A glutamate on one of the target's helices stands out at this site, an acidic side chain bordering a stretch of largely nonpolar surface. The target is annotated as the C-terminal part of the ATPase component of a predicted ABC-type molybdenum import system from Methanocella arvoryzae, and the binder is a 77-residue minibinder. All structures and binding changes here come from a computational model, not from measurement.

Target sequence: MYMEDSEMTVEDYRKILETDPDNAEVKKELADRLSDEDRLDEAIEEYRSLICLTPDDPCAHFGLGDAYYKKGMVKEAIAETLEAISLRPGWPYYHNRMGKLLEAAGDLDGAITQYTMALELKPDFGDPADSLERLTGKQGRSRR

Starting binder: MDIKLTPKPQERFLKSISEMKEELRKELRSGKAKDPEEIRRILTELDTSAKLIKEGRMEGALKFNDLYRVFIRIIRR

A model of the two together, with the target as the first chain:
Amino acid sequence: MYMEDSEMTVEDYRKILETDPDNAEVKKELADRLSDEDRLDEAIEEYRSLICLTPDDPCAHFGLGDAYYKKGMVKEAIAETLEAISLRPGWPYYHNRMGKLLEAAGDLDGAITQYTMALELKPDFGDPADSLERLTGKQGRSRR
Amino acid sequence: MDIKLTPKPQERFLKSISEMKEELRKELRSGKAKDPEEIRRILTELDTSAKLIKEGRMEGALKFNDLYRVFIRIIRR
């Protein structure tokens, strides 16, 4: 992490990259910040550049998929989320996102499978539990 | 929905399947498997998943996810 403080701006990250253009960590922080600011076309461009530097980084693929998802580009988001899953199949957040994407694509059985996978991997994961309850009429995994 | 797997994800999923199969075979050979019939069934289903993945079909990747969940349960506590 270049800075421990979350007050870095897009301009700050871009200035660092002017003199250190292949800094994957800073490029990732820039892309994430652009996505958080809803500057999705810029975020996509930065995630694609990041993937060229670190093609086997599941976080870059997931971030690109998230930016596509925010733009409503479901097919592109699925493709990138599958890239992330192929690199790290045990990360529950990828399966939760895949569930949302399959739901948006009209594949409800696939969505239920992915939400169930996310809960098996992280039992206290509220988001897929809520989604699964909504889709099946059954309460998700609960301590209560 | 006609989403096809590109070659890189195909390769990664197939590698994961091969590694999972090797671990499951080790479990069978150990003589300590609690449910050897389940392991043999999972090995067969992994072959089905691999076939679909080689065809570029997303259904193969989704089947892999189901099998990965069961695999983790078998190998871990």

That glutamate is the target's Glu83, and it faces Pro9 and Arg12 on the binder's first helix. The binder's N-terminal loop lies against target Lys75, Ile78 and Ala105, while its third helix runs from target Leu82 past His95 to Pro89, Met117 and Glu120. Each variant is built from the best design so far, called the reference, and compared with it.

If R12Q/F13I is engineered into the binder's first helix, the target is predicted to find it a looser partner. Binder Arg12 forms salt bridges with target Asp56 and Glu83, hydrogen-bonds to Ser86 and rests against Leu87, while binder Phe13 covers target Ile85 and Ser86. Glutamine lacks the charge and isoleucine the ring, but the variant cannot be placed reliably, and either swap could be responsible.

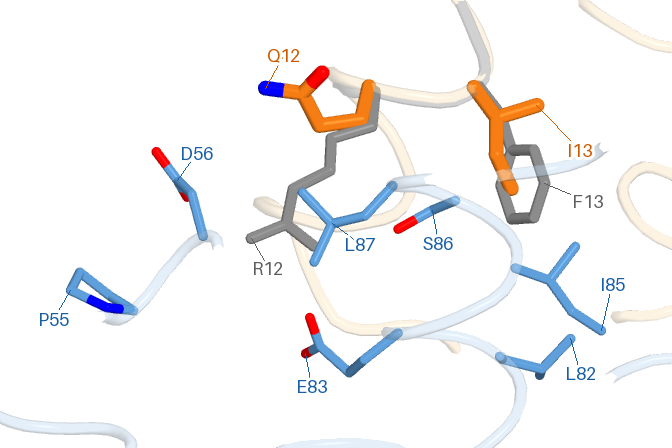
R12Q/F13I laid onto the reference pose, with old side chains gray, new ones orange and target residues, including Asp56, Glu83 and Ile85, blue. Throughout, dashed lines are the polar contacts of just the one model drawn; the text counts only contacts that most of the models share.

R12V alone probably impairs binding. Valine is short and uncharged, unable to replace arginine's links to target Asp56 and Glu83, and no dependable bound arrangement emerges. Changing this binder position is enough to hurt, even with Phe13 intact.

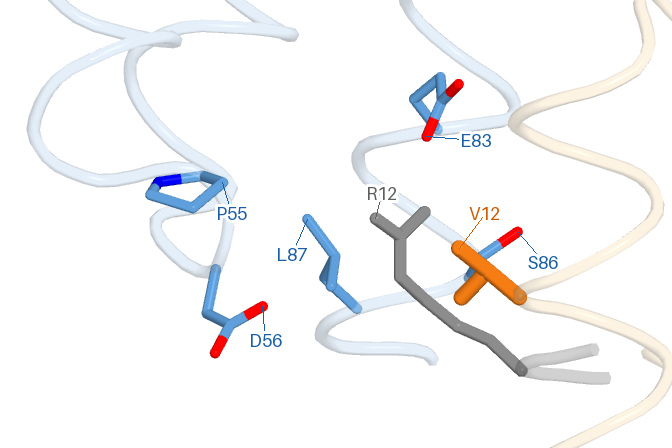
R12V beside target Asp56, Glu83, Ser86 and Leu87.

For binding to the target, P9F is predicted to be detrimental. Binder Pro9 sets its compact ring against target Glu83. Phenylalanine may crowd that spot or remove a useful backbone constraint, though the variant's position is too uncertain to tell.

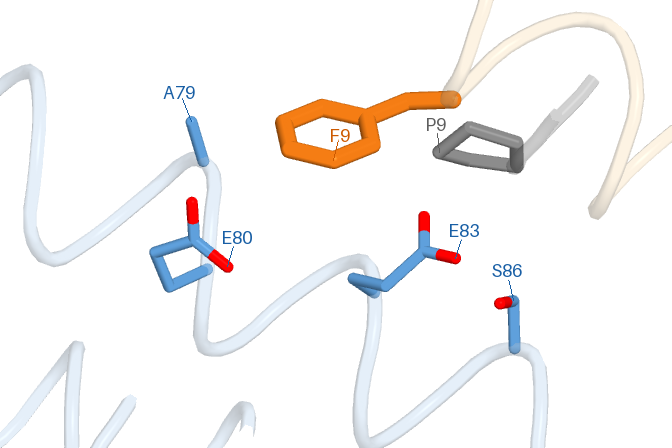
P9F near target Ala79, Glu80, Glu83 and Ser86.

As long as A61Y/N65K is included, the binder is expected to underperform the reference. On its third helix, Ala61 only grazes target Leu82, and Asn65 leans on target His95. The swaps add a large ring and a positive charge along a fairly nonpolar surface. Either might fit poorly, and there is no trustworthy pose to inspect.

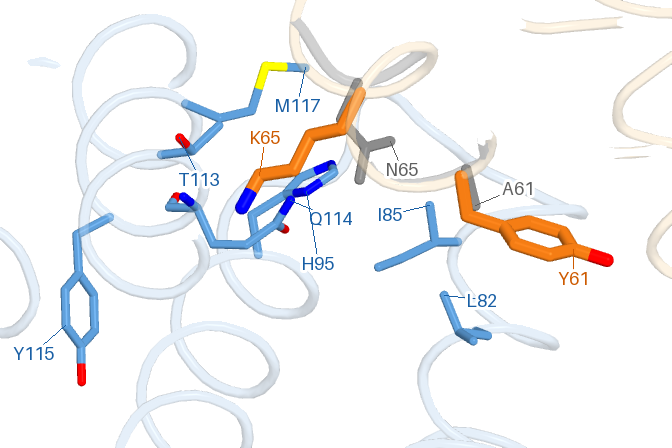
A61Y/N65K overlaid on the reference pose, with target Leu82, Ile85, His95 and Met117.

With the reference as the baseline, F13Y/M58K lowers predicted affinity. The first swap adds a hydroxyl to the ring covering target Ile85, and the second puts a charge where the third helix's Met58 meets target Leu82. Burying polar groups without partners is costly, which could explain the result, but the model settles on no clear complex.

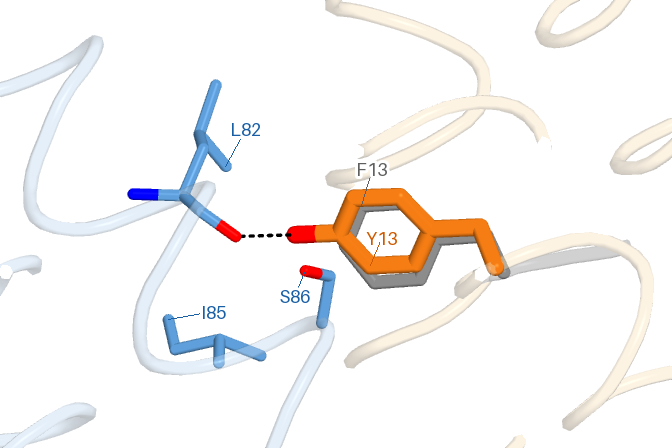
F13Y with target Leu82, Ile85 and Ser86.

If R12H is built in, the target should find the binder a looser partner, according to the model. No convincing placement is found. Histidine can hydrogen-bond, but it is shorter than arginine and mostly uncharged at neutral pH, suggesting that polarity alone does not satisfy target Asp56 and Glu83.

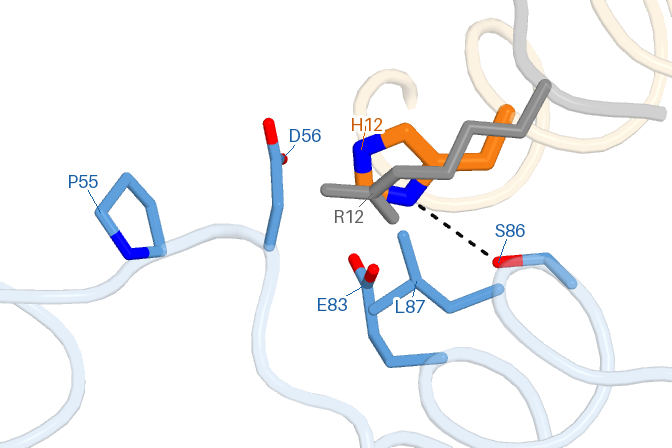
R12H facing target Asp56, Glu83 and Ser86.

I3F probably makes no real difference to binding. In the binder's N-terminal loop, Ile3 touches target Lys75 and Ile78, whereas phenylalanine keeps only Ile78. Binder Met58 meanwhile picks up target Leu102, perhaps offsetting the loss. The starting design remains the reference.

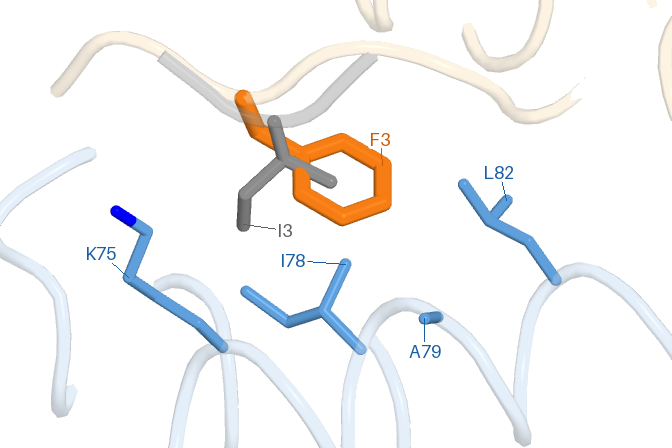
I3F alongside target Lys75, Ile78, Ala79 and Leu82.

For binding to the target, P9Y is computed to be detrimental. Tyrosine's hydroxyl could in principle hydrogen-bond near target Glu83, where the proline sits, yet this variant also lacks a reliable pose. The bulk it shares with phenylalanine, or the loss of proline itself, is a plausible cause.

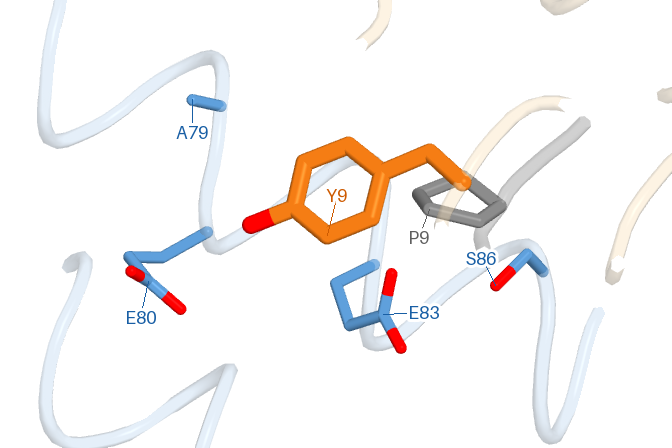
P9Y near target Ala79, Glu80, Glu83 and Ser86.

As long as I3V is included, the binder is expected to outbind the reference. Valine, one carbon smaller than isoleucine, keeps target Lys75 and Ile78 and adds Ala79, so a compact branched side chain may let the loop sit more snugly. Further away, binder Asn65 shifts from target His95 to Gln114. This variant becomes the reference.

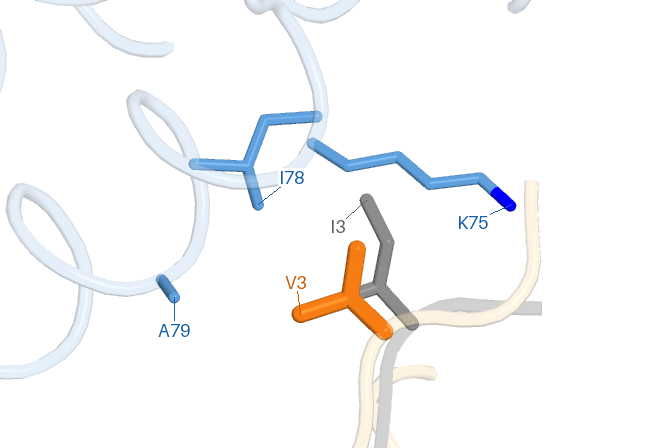
I3V with target Lys75, Ile78 and Ala79.

Against this new baseline, L5M sharply lowers predicted affinity. Leu5, in the same binder loop, only brushes target Leu82, and the methionine variant cannot be positioned with confidence. So faint a contact does not explain so large a loss.

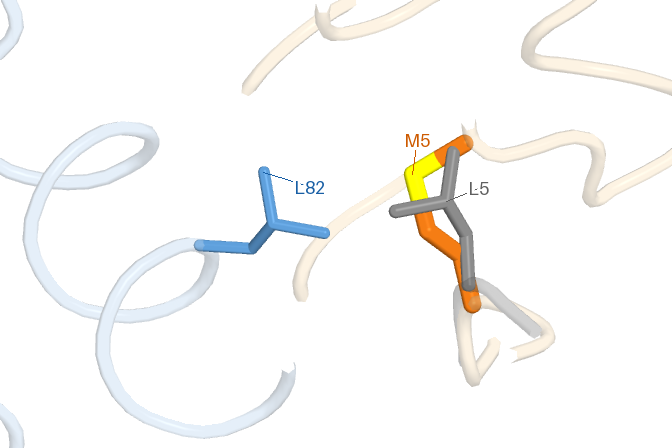
L5M next to target Leu82.

If M1E/F13T is engineered in, the target is predicted to find the binder a far looser partner. In the reference, binder Met1 lies against target Lys75 and Ala105, and binder Phe13 against target Ile85 and Ser86. Both swaps give up hydrophobic surface, a likely cost, but the bound geometry is unresolved and their effects cannot be separated.

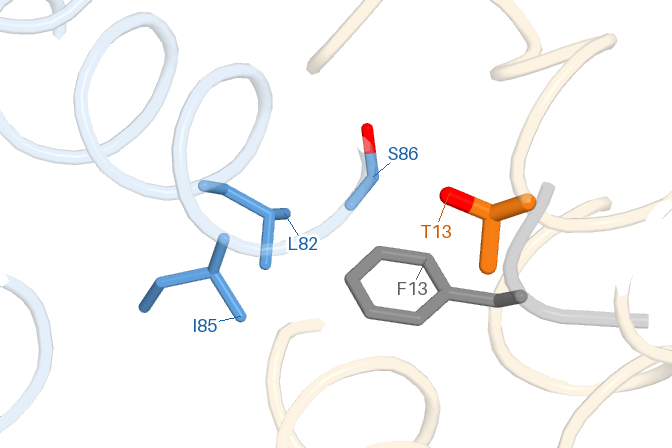
F13T beside target Leu82, Ile85 and Ser86.

A61R/D66H probably impairs binding severely. In the binder's third helix, Ala61 sits at the edge of target Leu82, and Asp66 contacts target Thr113 in the current reference. No credible pose remains. Both variants that enlarge position 61 lose ground, hinting at limited room, but each carries a second swap.

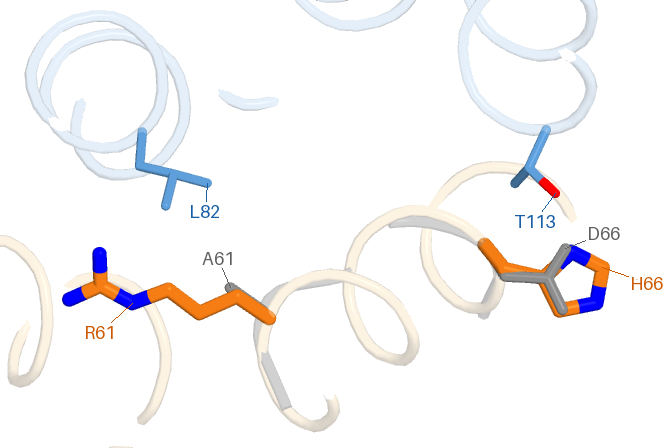
A61R/D66H laid onto the reference pose, with target Leu82 and Thr113.

For binding to the target, R12L is predicted to be strongly detrimental, and the model cannot place this variant securely. Leucine offers nonpolar bulk like arginine's stem, but nothing to pair with target Asp56, Glu83 or the Ser86 hydroxyl. Taken with the other replacements here, this points to a need for arginine's long reach and charged tip.

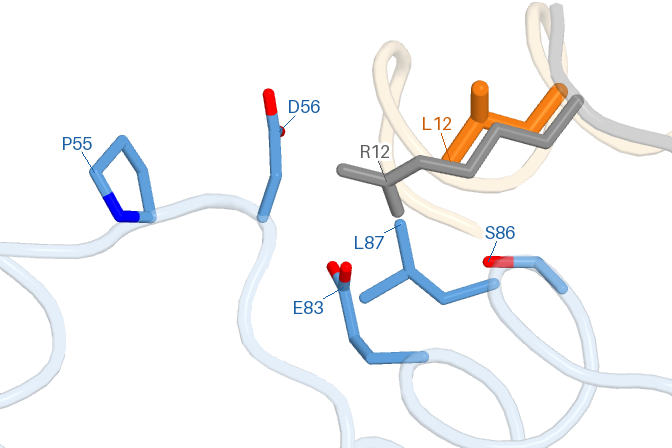
R12L facing target Asp56, Glu83, Ser86 and Leu87.

As long as N65M is included, the binder is expected to outbind the reference by a wide margin. Asn65, on the binder's third helix, rests on target Gln114, while methionine instead reaches target Ile85 and His95. Its flexible, nonpolar chain probably fills this space without the cost of stripping water from an amide. N65M joins I3V in the reference.

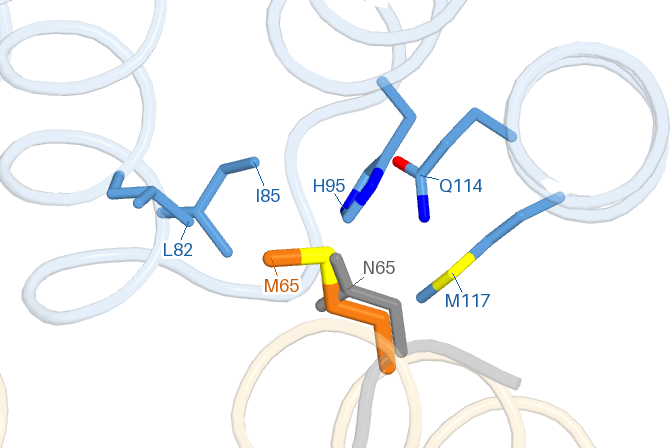
N65M among target Ile85, His95, Gln114 and Met117.

With that reference as the baseline, T6S leaves predicted affinity about level. Thr6 in the binder's loop hydrogen-bonds to target Glu83, whereas serine, despite keeping a hydroxyl, hardly reaches it. This bond apparently contributes little, as is common where water can substitute. The swap is not kept.

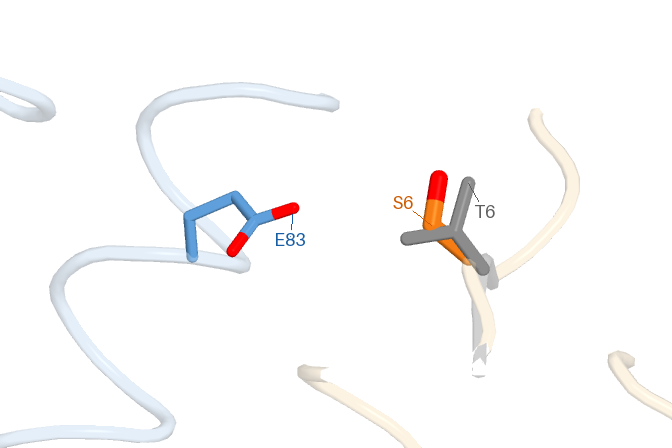
T6S beside target Glu83.

If I39V is engineered into the binder, the target is expected to find it an essentially unchanged partner. Position 39 lies on the binder's second helix, and neither side chain makes lasting contact with the target. The fold seems to tolerate the trim, and the reference keeps isoleucine.

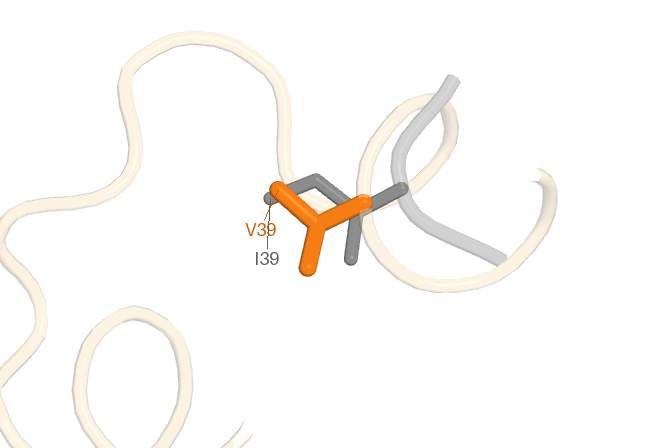
I39V, with no target residue near enough to draw.

F64K probably impairs binding greatly. Phe64, on the binder's third helix, lies against target Pro89, a favorable pairing of aromatic and proline rings, and lysine finds no steady partner. Binder Phe13 also loses target Ile85, binder Met65 loses target His95, and binder Tyr68 loses target Pro89. A new salt bridge from binder Lys8 to target Asp56 does not compensate, nor does packing of binder Leu62 and Arg69 against target Leu102 and Thr116, respectively. The ring may therefore help seat the surrounding interface.

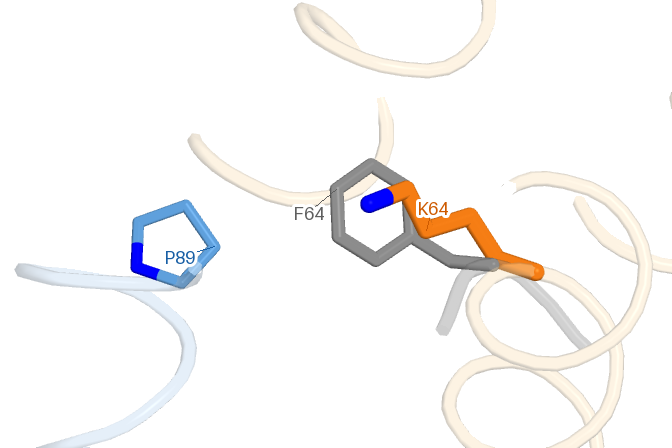
F64K next to target Pro89.

For binding to the target, P9R is modelled as strongly detrimental. Arginine might seem a natural partner for target Glu83, which the proline touches, yet no well-defined complex results. Aromatic and charged replacements alike fare worse, so proline's small size or backbone geometry is probably what matters.

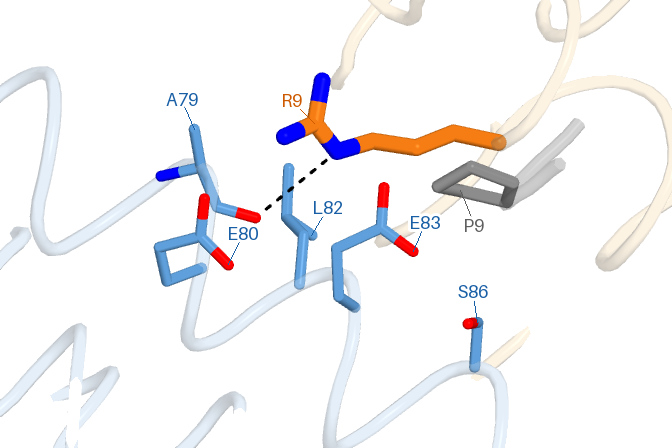
P9R near target Glu80, Leu82, Glu83 and Ser86.

As long as S49A/R69M is included, the binder is predicted to outbind the reference. On its third helix, Arg69 lies against target Met117 and forms a salt bridge with Glu120. Methionine gives up the bridge, still touches both residues and extends to target Leu121. Binder Met65 also gains target Met117, while binder Asp66 leaves target Thr113. Better hydrophobic packing is a reasonable explanation, but S49A, although out of steady contact with the target, could help by stabilizing the second helix. Both swaps are carried forward.

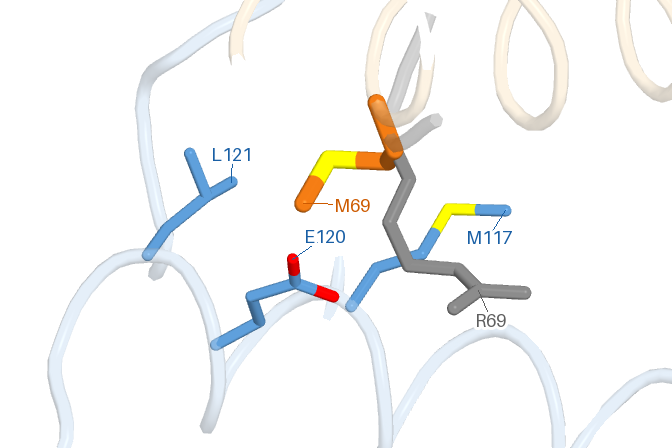
R69M with target Met117, Glu120 and Leu121.

The best design overall carries I3V/S49A/N65M/R69M. It is predicted to bind far better than the starting design, and its interface is modelled with confidence.

Final binder: MDVKLTPKPQERFLKSISEMKEELRKELRSGKAKDPEEIRRILTELDTAAKLIKEGRMEGALKFMDLYMVFIRIIRR

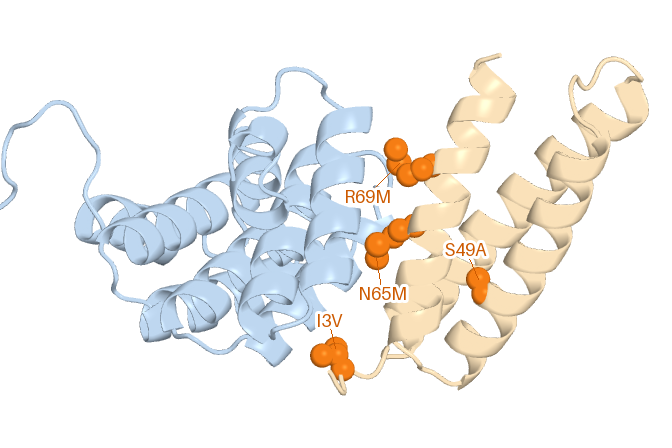
The whole final complex, with the target pale blue, the binder pale orange and side chains that differ from the start as orange spheres.

The predictions favor a binder that combines a charged anchor with broad nonpolar packing. On the first helix, that means Arg12 reaching target Asp56, Glu83 and Ser86, with Pro9 against target Glu83. Binder Phe13 covers target Ile85 and binder Met58 covers target Ile78 and Leu82, although neither is tested alone. In the loop, a small branched residue, Val3, suits target Lys75, Ile78 and Ala79.

On the third helix, the predictions favor aromatic Phe64 on target Pro89, with binder Tyr68 alongside, and flexible, hydrophobic Met65 against target Ile85, His95 and Met117. Binder Met69 extends that surface to target Leu121, with support only from a paired swap, while binder Arg73 supplies a salt bridge to target Glu120. They argue against replacing binder Arg12, putting large side chains at position 9, placing lysine at 64 or exchanging Leu5 for methionine. More tentatively, they also discourage bulk at binder position 61 and more polar side chains at 1, 13 and 58.